# A minibinder for a DUF4189 protein, step by step

The starting design is a 93-residue, three-helix minibinder against a DUF4189 domain-containing protein from Comamonadaceae.

Target: MHAYTSIAQRLSLALLMCCGAVQPTVAQVYRSQTQAFAGPPNAQLVSFAALKKMTSIGIENFKPYRVSALLNARDQGIDALCEQIGYNGYCASDVPRVYLEIKLDSTEKRGQLYDLRGQRGAAICATVVSTPRNVNGNMNLIDFTLGACH

Starting binder: MPGYEEYSPESKEFIDLVQEVYVKTLRYYVEVKGNGTLTPEVLERIIASLKVQQELIIEFMELFDVEKDKDAFIELIKDYADAIAYLEKVKSQ

In silico complex, binder last:
């Protein structure tokens, strides 16, 4: 057995021991969420302006937000969200940006995001979260879907 | 992440796996906090899991030649350290 395979298996086991041991059945989770509140968002929906303001004045770590925004997806990488695309297809030079670190939880989601590289300001619903490592108002992108948030 | 395509194949594969596991751990914390099922026991398991994940990153660095990718691994270790410290503070409240 290769040392890489052993480490990879133990990493996966650490996740399962933490999170698999307490997961309820899908039906149990669904009913519990329905009884606890009327409309369960996975993350608080905020406007882009509100998110940007929170990144400037102080934002709670490990609290996810959902935001409708345009993706700054250059050919060489994806780096930011904004509200306005310039004529070159990227975020306009003088508009507010929320810079991103890509922390997607699957190869499939990572591939879907990178397929947007070079595209003119794709609209996405981004799920973002701050951690103590985030500086200068950047956010971790942990999930997204195409189109505006609902 | 700038320079990601320039990592060795083993480092690339491991970094991808760590990021997936890290984000799944964070999503689990967010989920249990948001739905009211976060208990001290669950929080302790999450913290313990993050510590094991961090130790495995260090073990990977000791067993494999990561010298040209070293900065990426150091940043991962710091991400874990800061997450652990934050959750330890939540536990103590």
């Amino acid at each position: 057995m290769h040392a890489y395979t052993s480490i990879a298996q133990r990493l996966s086991l650490a996740l399962l021991m933490c999170c698999g041991a307490v997961q309820p059945t899908v039906a149990q989770v669904y009913r519990s969420q329905t009884q606890a509140f009327a409309g369960p968002p996975n993350a608080q929906l905020v406007s882009f302006a509100a998110l940007k303001k929170m990144t400037s004045i102080g934002i709670e770590n490990f609290k996810p937000y959902r935001v409708s925004a345009l993706l700054n997806a250059r050919d060489q990488g994806i780096d930011a969200l904004c509200e306005q695309i310039g004529y070159n297809g990227y975020c306009a030079s003088d508009v507010p940006r929320v810079y991103l670190e890509i922390k997607l939880d699957s190869t499939e989601k990572r591939g879907q995001l990178y397929d947007l590289r070079g595209q003119r300001g794709a609209a996405i619903c981004a799920t973002v979260v701050s951690t103590p490592r985030n500086v200068n108002g950047n956010m971790n992108l942990i999930d997204f879907t195409l189109g505006a948030c609902h | 992440m700038p320079g990601y395509e320039e990592y060795s194949p083993e480092s690339k594969e491991f970094i991808d796996l760590v990021q997936e596991v890290y984000v799944k751990t964070l999503r689990y914390y967010v989920e249990v906090k948001g739905n009211g099922t976060l208990t001290p026991e669950v929080l302790e398991r999450i913290i313990a899991s993050l510590k094991v994940q961090q130790e495995l990153i260090i073990e990977f660095m000791e067993l494999f030649d990561v010298e040209k990718d070293k900065d990426a691994f150091i940043e991962l270790i710091k991400d874990y350290a800061d997450a652990i410290a934050y959750l330890e503070k939540v536990k103590s409240q």

Binder helices 1 and 2 lie against the target's N-terminal helical stretch, including Ile7, Leu11 and Cys18. Helix 1 also reaches target Phe62 and Asp105, while helix 3 meets target Phe62, Lys103 and Arg133. All structures, and all judgments of whether binding rises, falls or holds, are computed rather than measured. Each step makes substitutions in the running best binder.

## Step 1

Problem: Is the L17P, Y86L variant a stronger binder?

Solution: No, it is predicted to be weaker, with no reliable pose. Binder Leu17 originally touches target Ala8 and Leu11, and binder Tyr86 hydrogen-bonds to the target's Asn61 backbone. Proline may disrupt helix 1, and leucine cannot make that bond. Both are discarded.

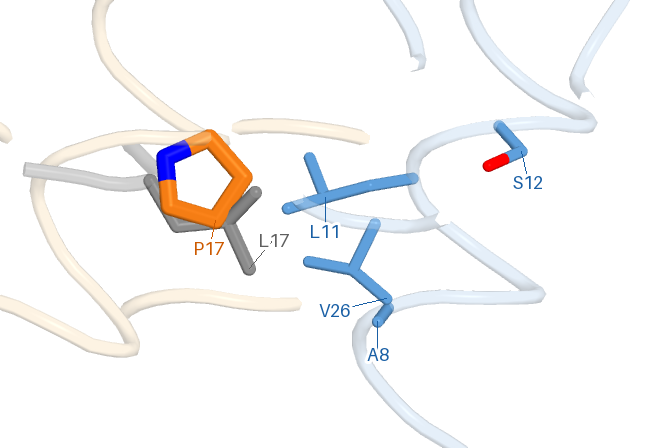
L17P near target Ala8 and Leu11, with the old side chain gray, the new one orange and target residues blue. Throughout, dashed lines are the polar contacts of just the one model drawn; some don't hold up in repeat predictions, and the text doesn't count them.

## Step 2

Problem: How does E13K affect recognition of the target?

Solution: Predicted recognition is essentially the same. Lysine rests against target Tyr4 as glutamate does, suggesting that charge matters little here. Glutamate stays.

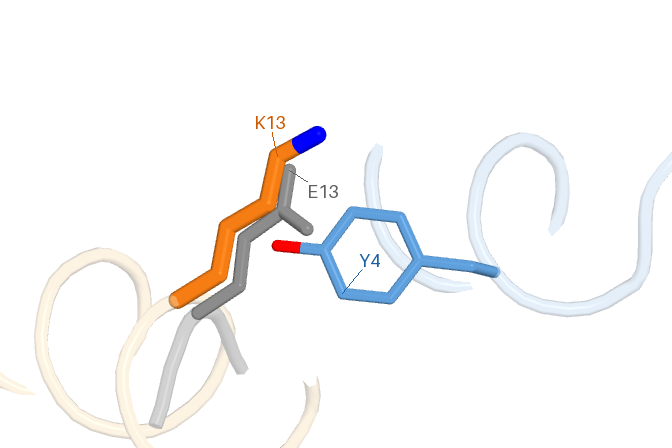
E13K beside target Tyr4.

## Step 3

Problem: Is the F64Q variant worse at binding than the running best?

Solution: No, it is predicted to be better, and is carried forward. In this binder loop, phenylalanine lies against target Ala3 and Tyr4, whereas glutamine only grazes Met1 and Ala3. The contacts do not explain the gain.

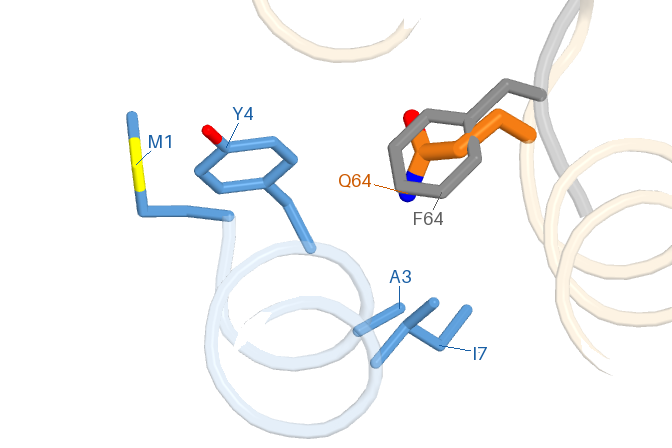
F64Q near target Met1, Ala3 and Tyr4.

## Step 4

Problem: Determine whether binding rises after E59W and Y86S.

Solution: No, predicted binding falls sharply, and no dependable pose emerges. The pair removes a salt bridge to target Arg10 and a ring lying against target Asn61 and Phe62. Either loss could be responsible, and neither substitution is kept.

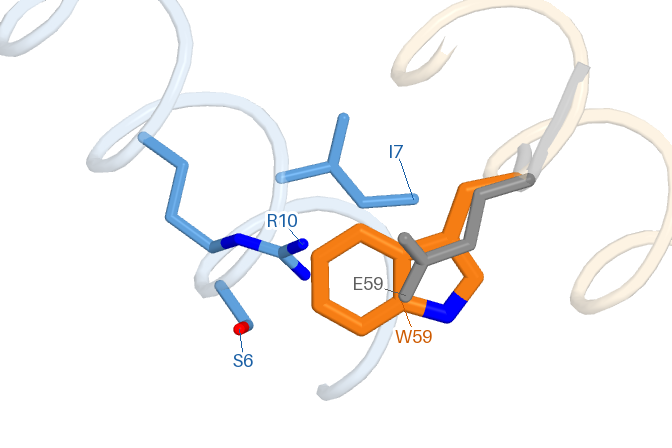
E59W near target Arg10, with the variant overlaid on the earlier pose.

## Step 5

Problem: V30I would impair recognition. True?

Solution: Not true; predicted recognition improves. Valine in helix 1 touches target Pro64, while isoleucine also reaches Phe62, probably filling this hydrophobic patch better. Elsewhere, binder Glu20 gains a salt bridge to target Arg110. V30I is kept.

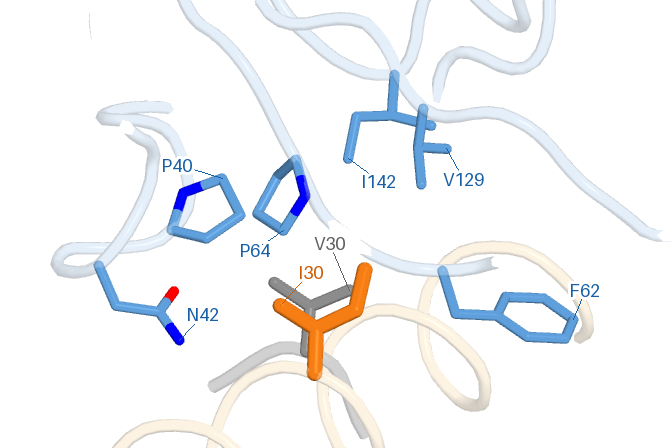
V30I beside target Phe62 and Pro64.

## Step 6

Problem: Is the Q19W, V23E, K33E variant a stronger binder?

Solution: No, it is predicted to be far weaker, with no credible pose. Binder Gln19 and Lys33 only brush the target, but Val23 nestles against target Lys103, Asp105 and Ile142. Glutamate there may bury a charge near Asp105, and K33E may repel target Glu60. All three are dropped.

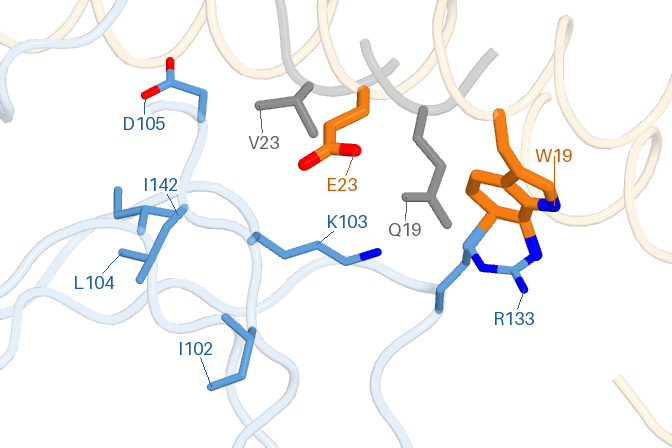
V23E and Q19W near target Lys103, Asp105 and Ile142.

## Step 7

Problem: What does Q64F do to recognition?

Solution: Predicted recognition barely changes, although phenylalanine regains target Ala3 and Tyr4. Reversing step 3 thus has no clear cost now, so any preference for glutamine may be modest or context-dependent. Gln64 stays.

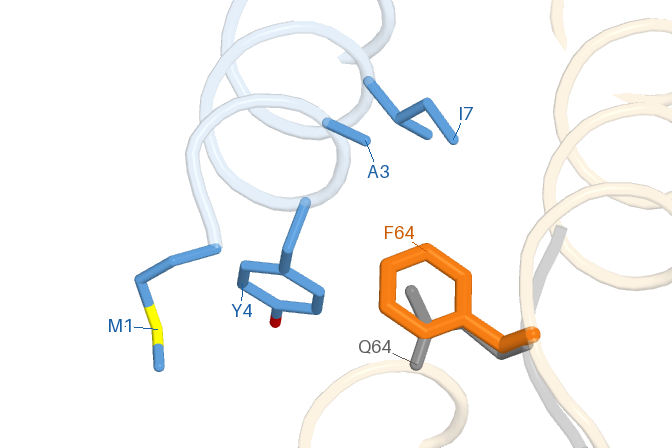
Q64F near target Ala3 and Tyr4.

## Step 8

Problem: Is the F14Y, D79S variant worse at binding than the running best?

Solution: Yes, it is predicted to be far worse, and is discarded. Tyrosine keeps phenylalanine's contacts with target Tyr4 and Ile7 but loses Leu11. Serine gives up the salt bridge to target Lys103. A hydroxyl in a nonpolar patch or the missing charge could each be costly.

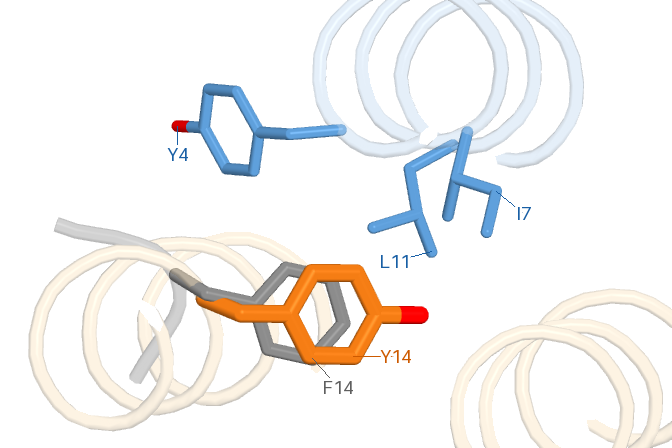
F14Y beside target Tyr4, Ile7 and Leu11.

## Step 9

Problem: Determine whether binding rises after L17K and Y28L.

Solution: No, predicted binding stays flat, and neither is adopted. Lysine loses target Tyr4 and Leu11 but keeps Ala8 and hydrogen-bonds to Ser12. Leucine at binder position 28 keeps target Cys18 and trades Cys19 for Tyr30. Gains may offset losses.

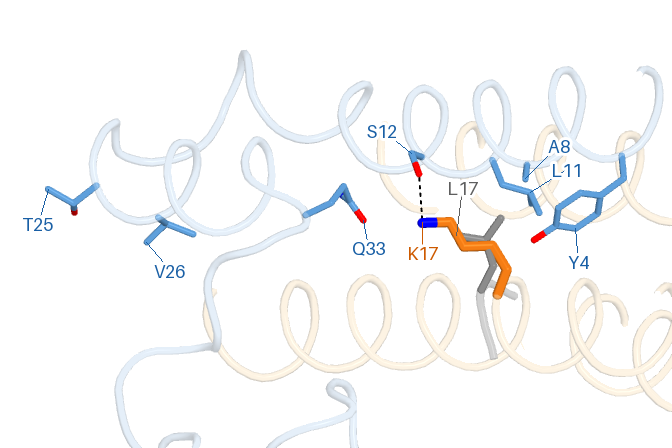
L17K near target Ala8, Leu11 and Ser12.

## Step 10

Problem: I30A with D79L would impair recognition. True?

Solution: True; predicted recognition is badly impaired, and the pose becomes uncertain. Alanine is probably too short to cover target Phe62 and Pro64, and leucine cannot form the salt bridge to target Lys103. Their effects cannot be separated, and both are dropped.

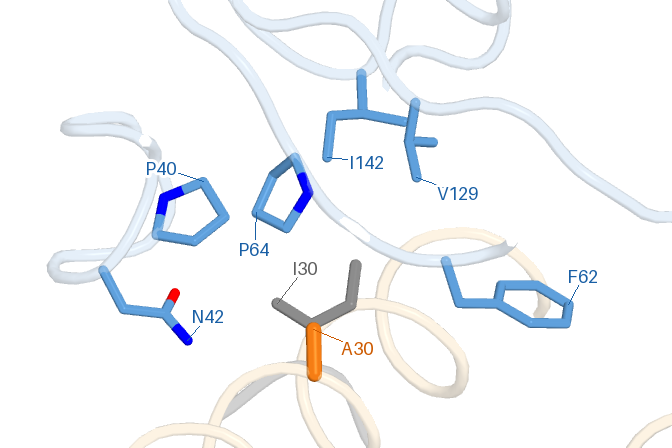
I30A near target Phe62 and Pro64, with the variant overlaid on the earlier pose.

## Step 11

Problem: Is the E20K, K24R, E59Y variant a stronger binder?

Solution: No, it is predicted to be weaker, and the pose shifts. Binder Arg24 gains a salt bridge to target Asp105, but E20K forfeits bonds to target Thr107 and Arg110, and E59Y loses target Arg10. Removing acids opposite these arginines plausibly outweighs the gain. None is kept.

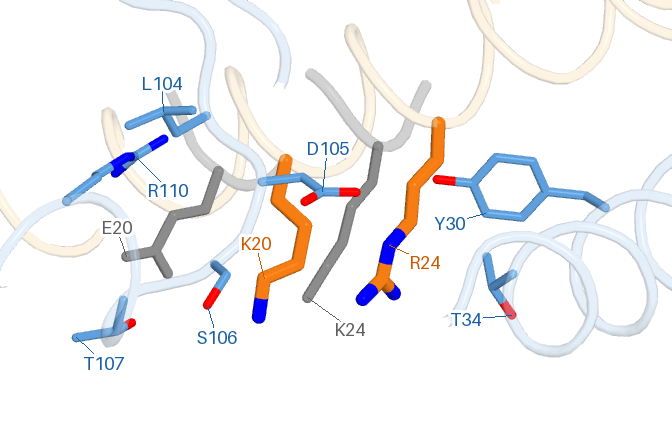
E20K and K24R near target Asp105, Thr107 and Arg110.

## Step 12

Problem: How do Y28H and A83V affect recognition?

Solution: Predicted recognition improves, and both are carried forward. Histidine retains tyrosine's contacts with target Cys18 and Cys19 and adds a hydrogen bond to the Cys18 backbone. Valine in helix 3 presses against target Phe62, which alanine only skims. Either could account for the gain.

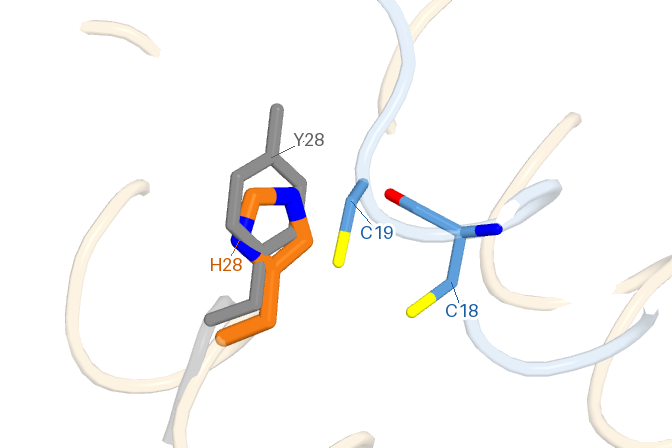
Y28H beside target Cys18 and Cys19.

## Step 13

Problem: Is the V52I variant worse at binding than the running best?

Solution: No, it is predicted to be equivalent. Isoleucine in helix 2 keeps target Ala14 and also reaches Met17, apparently to little benefit. Valine stays.

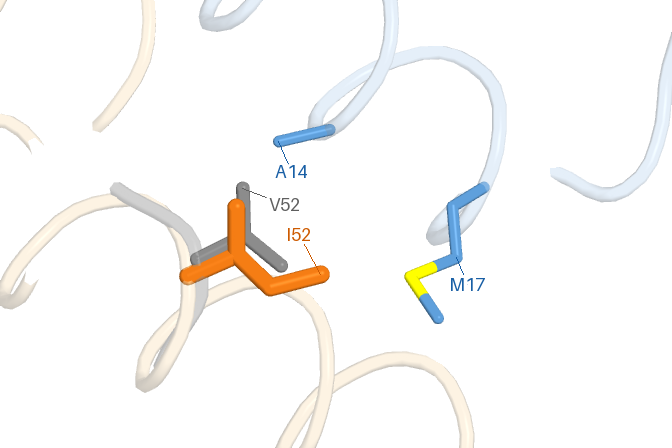
V52I beside target Ala14 and Met17.

## Step 14

Problem: Determine whether binding rises after Q19M, E31A and L56Y.

Solution: Yes, predicted binding rises, and all three are kept. Methionine gives up a hydrogen bond to the target's Ile102 backbone, alanine loses target Pro41, and tyrosine lies against target Arg10 and Leu11 as leucine does. These contacts leave the gain unexplained.

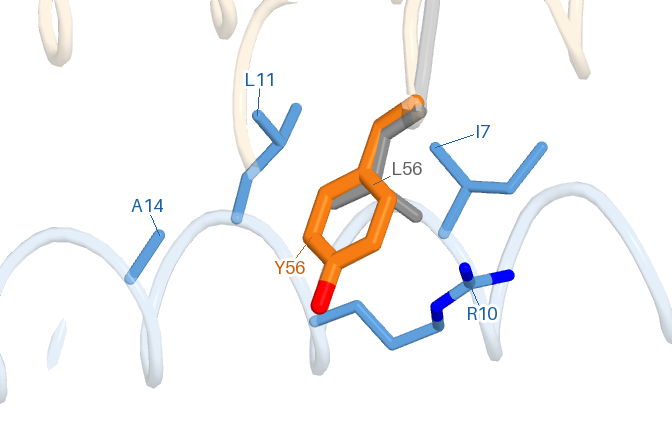
L56Y beside target Arg10 and Leu11.

## Step 15

Problem: K33Y, Y56I and D82P together would impair recognition. True?

Solution: Not true; predicted recognition holds steady. Binder Tyr33 replaces a salt bridge to target Glu60 with a hydrogen bond, and Ile56 keeps target Arg10 and Leu11. Binder Pro82 loses the salt bridge to target Arg133, but binder Asp79 forms one, perhaps compensating. None is adopted.

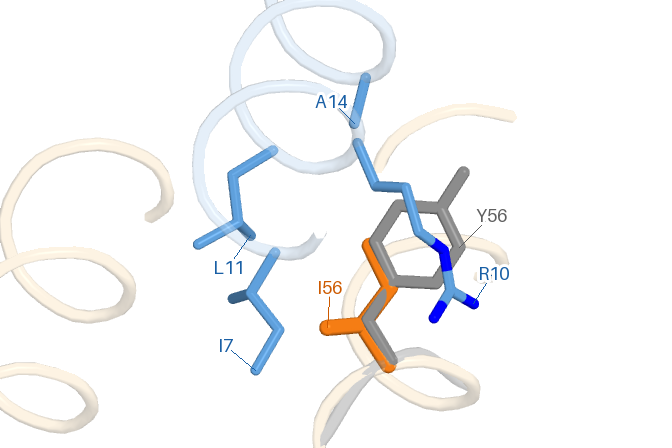
Y56I beside target Arg10 and Leu11.

## Step 16

Problem: Is the A48K variant a stronger binder?

Solution: No, it is predicted to bind about as well. Alanine and lysine both only graze target Met17, suggesting a peripheral position. Alanine stays.

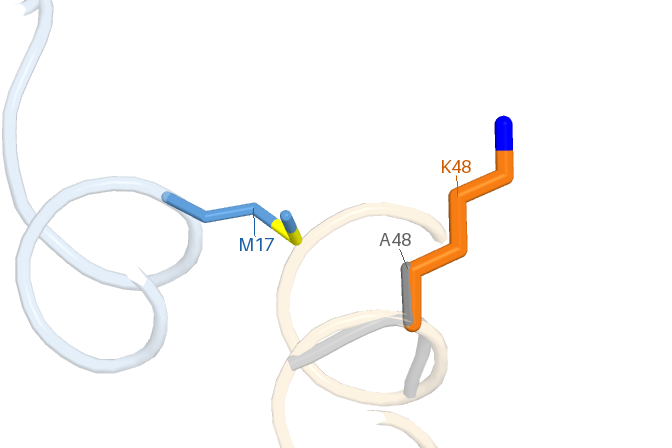
A48K near target Met17.

## What this target wants

The best design comes from step 14 and carries Q19M, Y28H, V30I, E31A, L56Y, F64Q and A83V. It is predicted to bind far better than the start, with a confidently modelled interface.

Final binder: MPGYEEYSPESKEFIDLVMEVYVKTLRHYIAVKGNGTLTPEVLERIIASLKVQQEYIIEFMELQDVEKDKDAFIELIKDYADVIAYLEKVKSQ

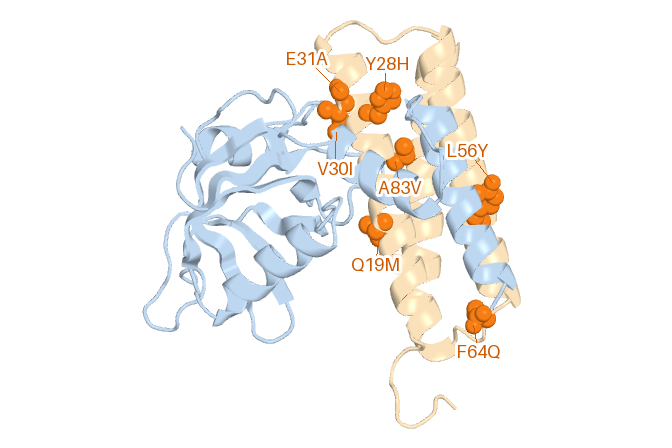
The final complex, with the target pale blue, the binder pale orange and side chains that differ from the start as orange spheres.

The predictions favor hydrophobic coverage of target Phe62 and Pro64, most clearly by binder Ile30, with Val83 and Tyr86 also against Phe62. Along the target's N-terminal helical stretch, they favor keeping binder Phe14 nonpolar, a sizeable nonpolar or aromatic side chain at binder position 56, and possibly His28 for hydrogen bonding.

They also favor complementary charges: binder Asp79 opposite target Lys103, binder Glu59 opposite target Arg10, and binder Arg27 opposite target Asp105, though the last is never varied. Binder positions 13, 48 and 52 tolerate the alternatives tried.

The predictions discourage proline at binder position 17, acid at 23, shrinking 30 or 86, and removing the acids at 20, 59 or 79. Each warning is tentative, because these substitutions are tried only alongside others.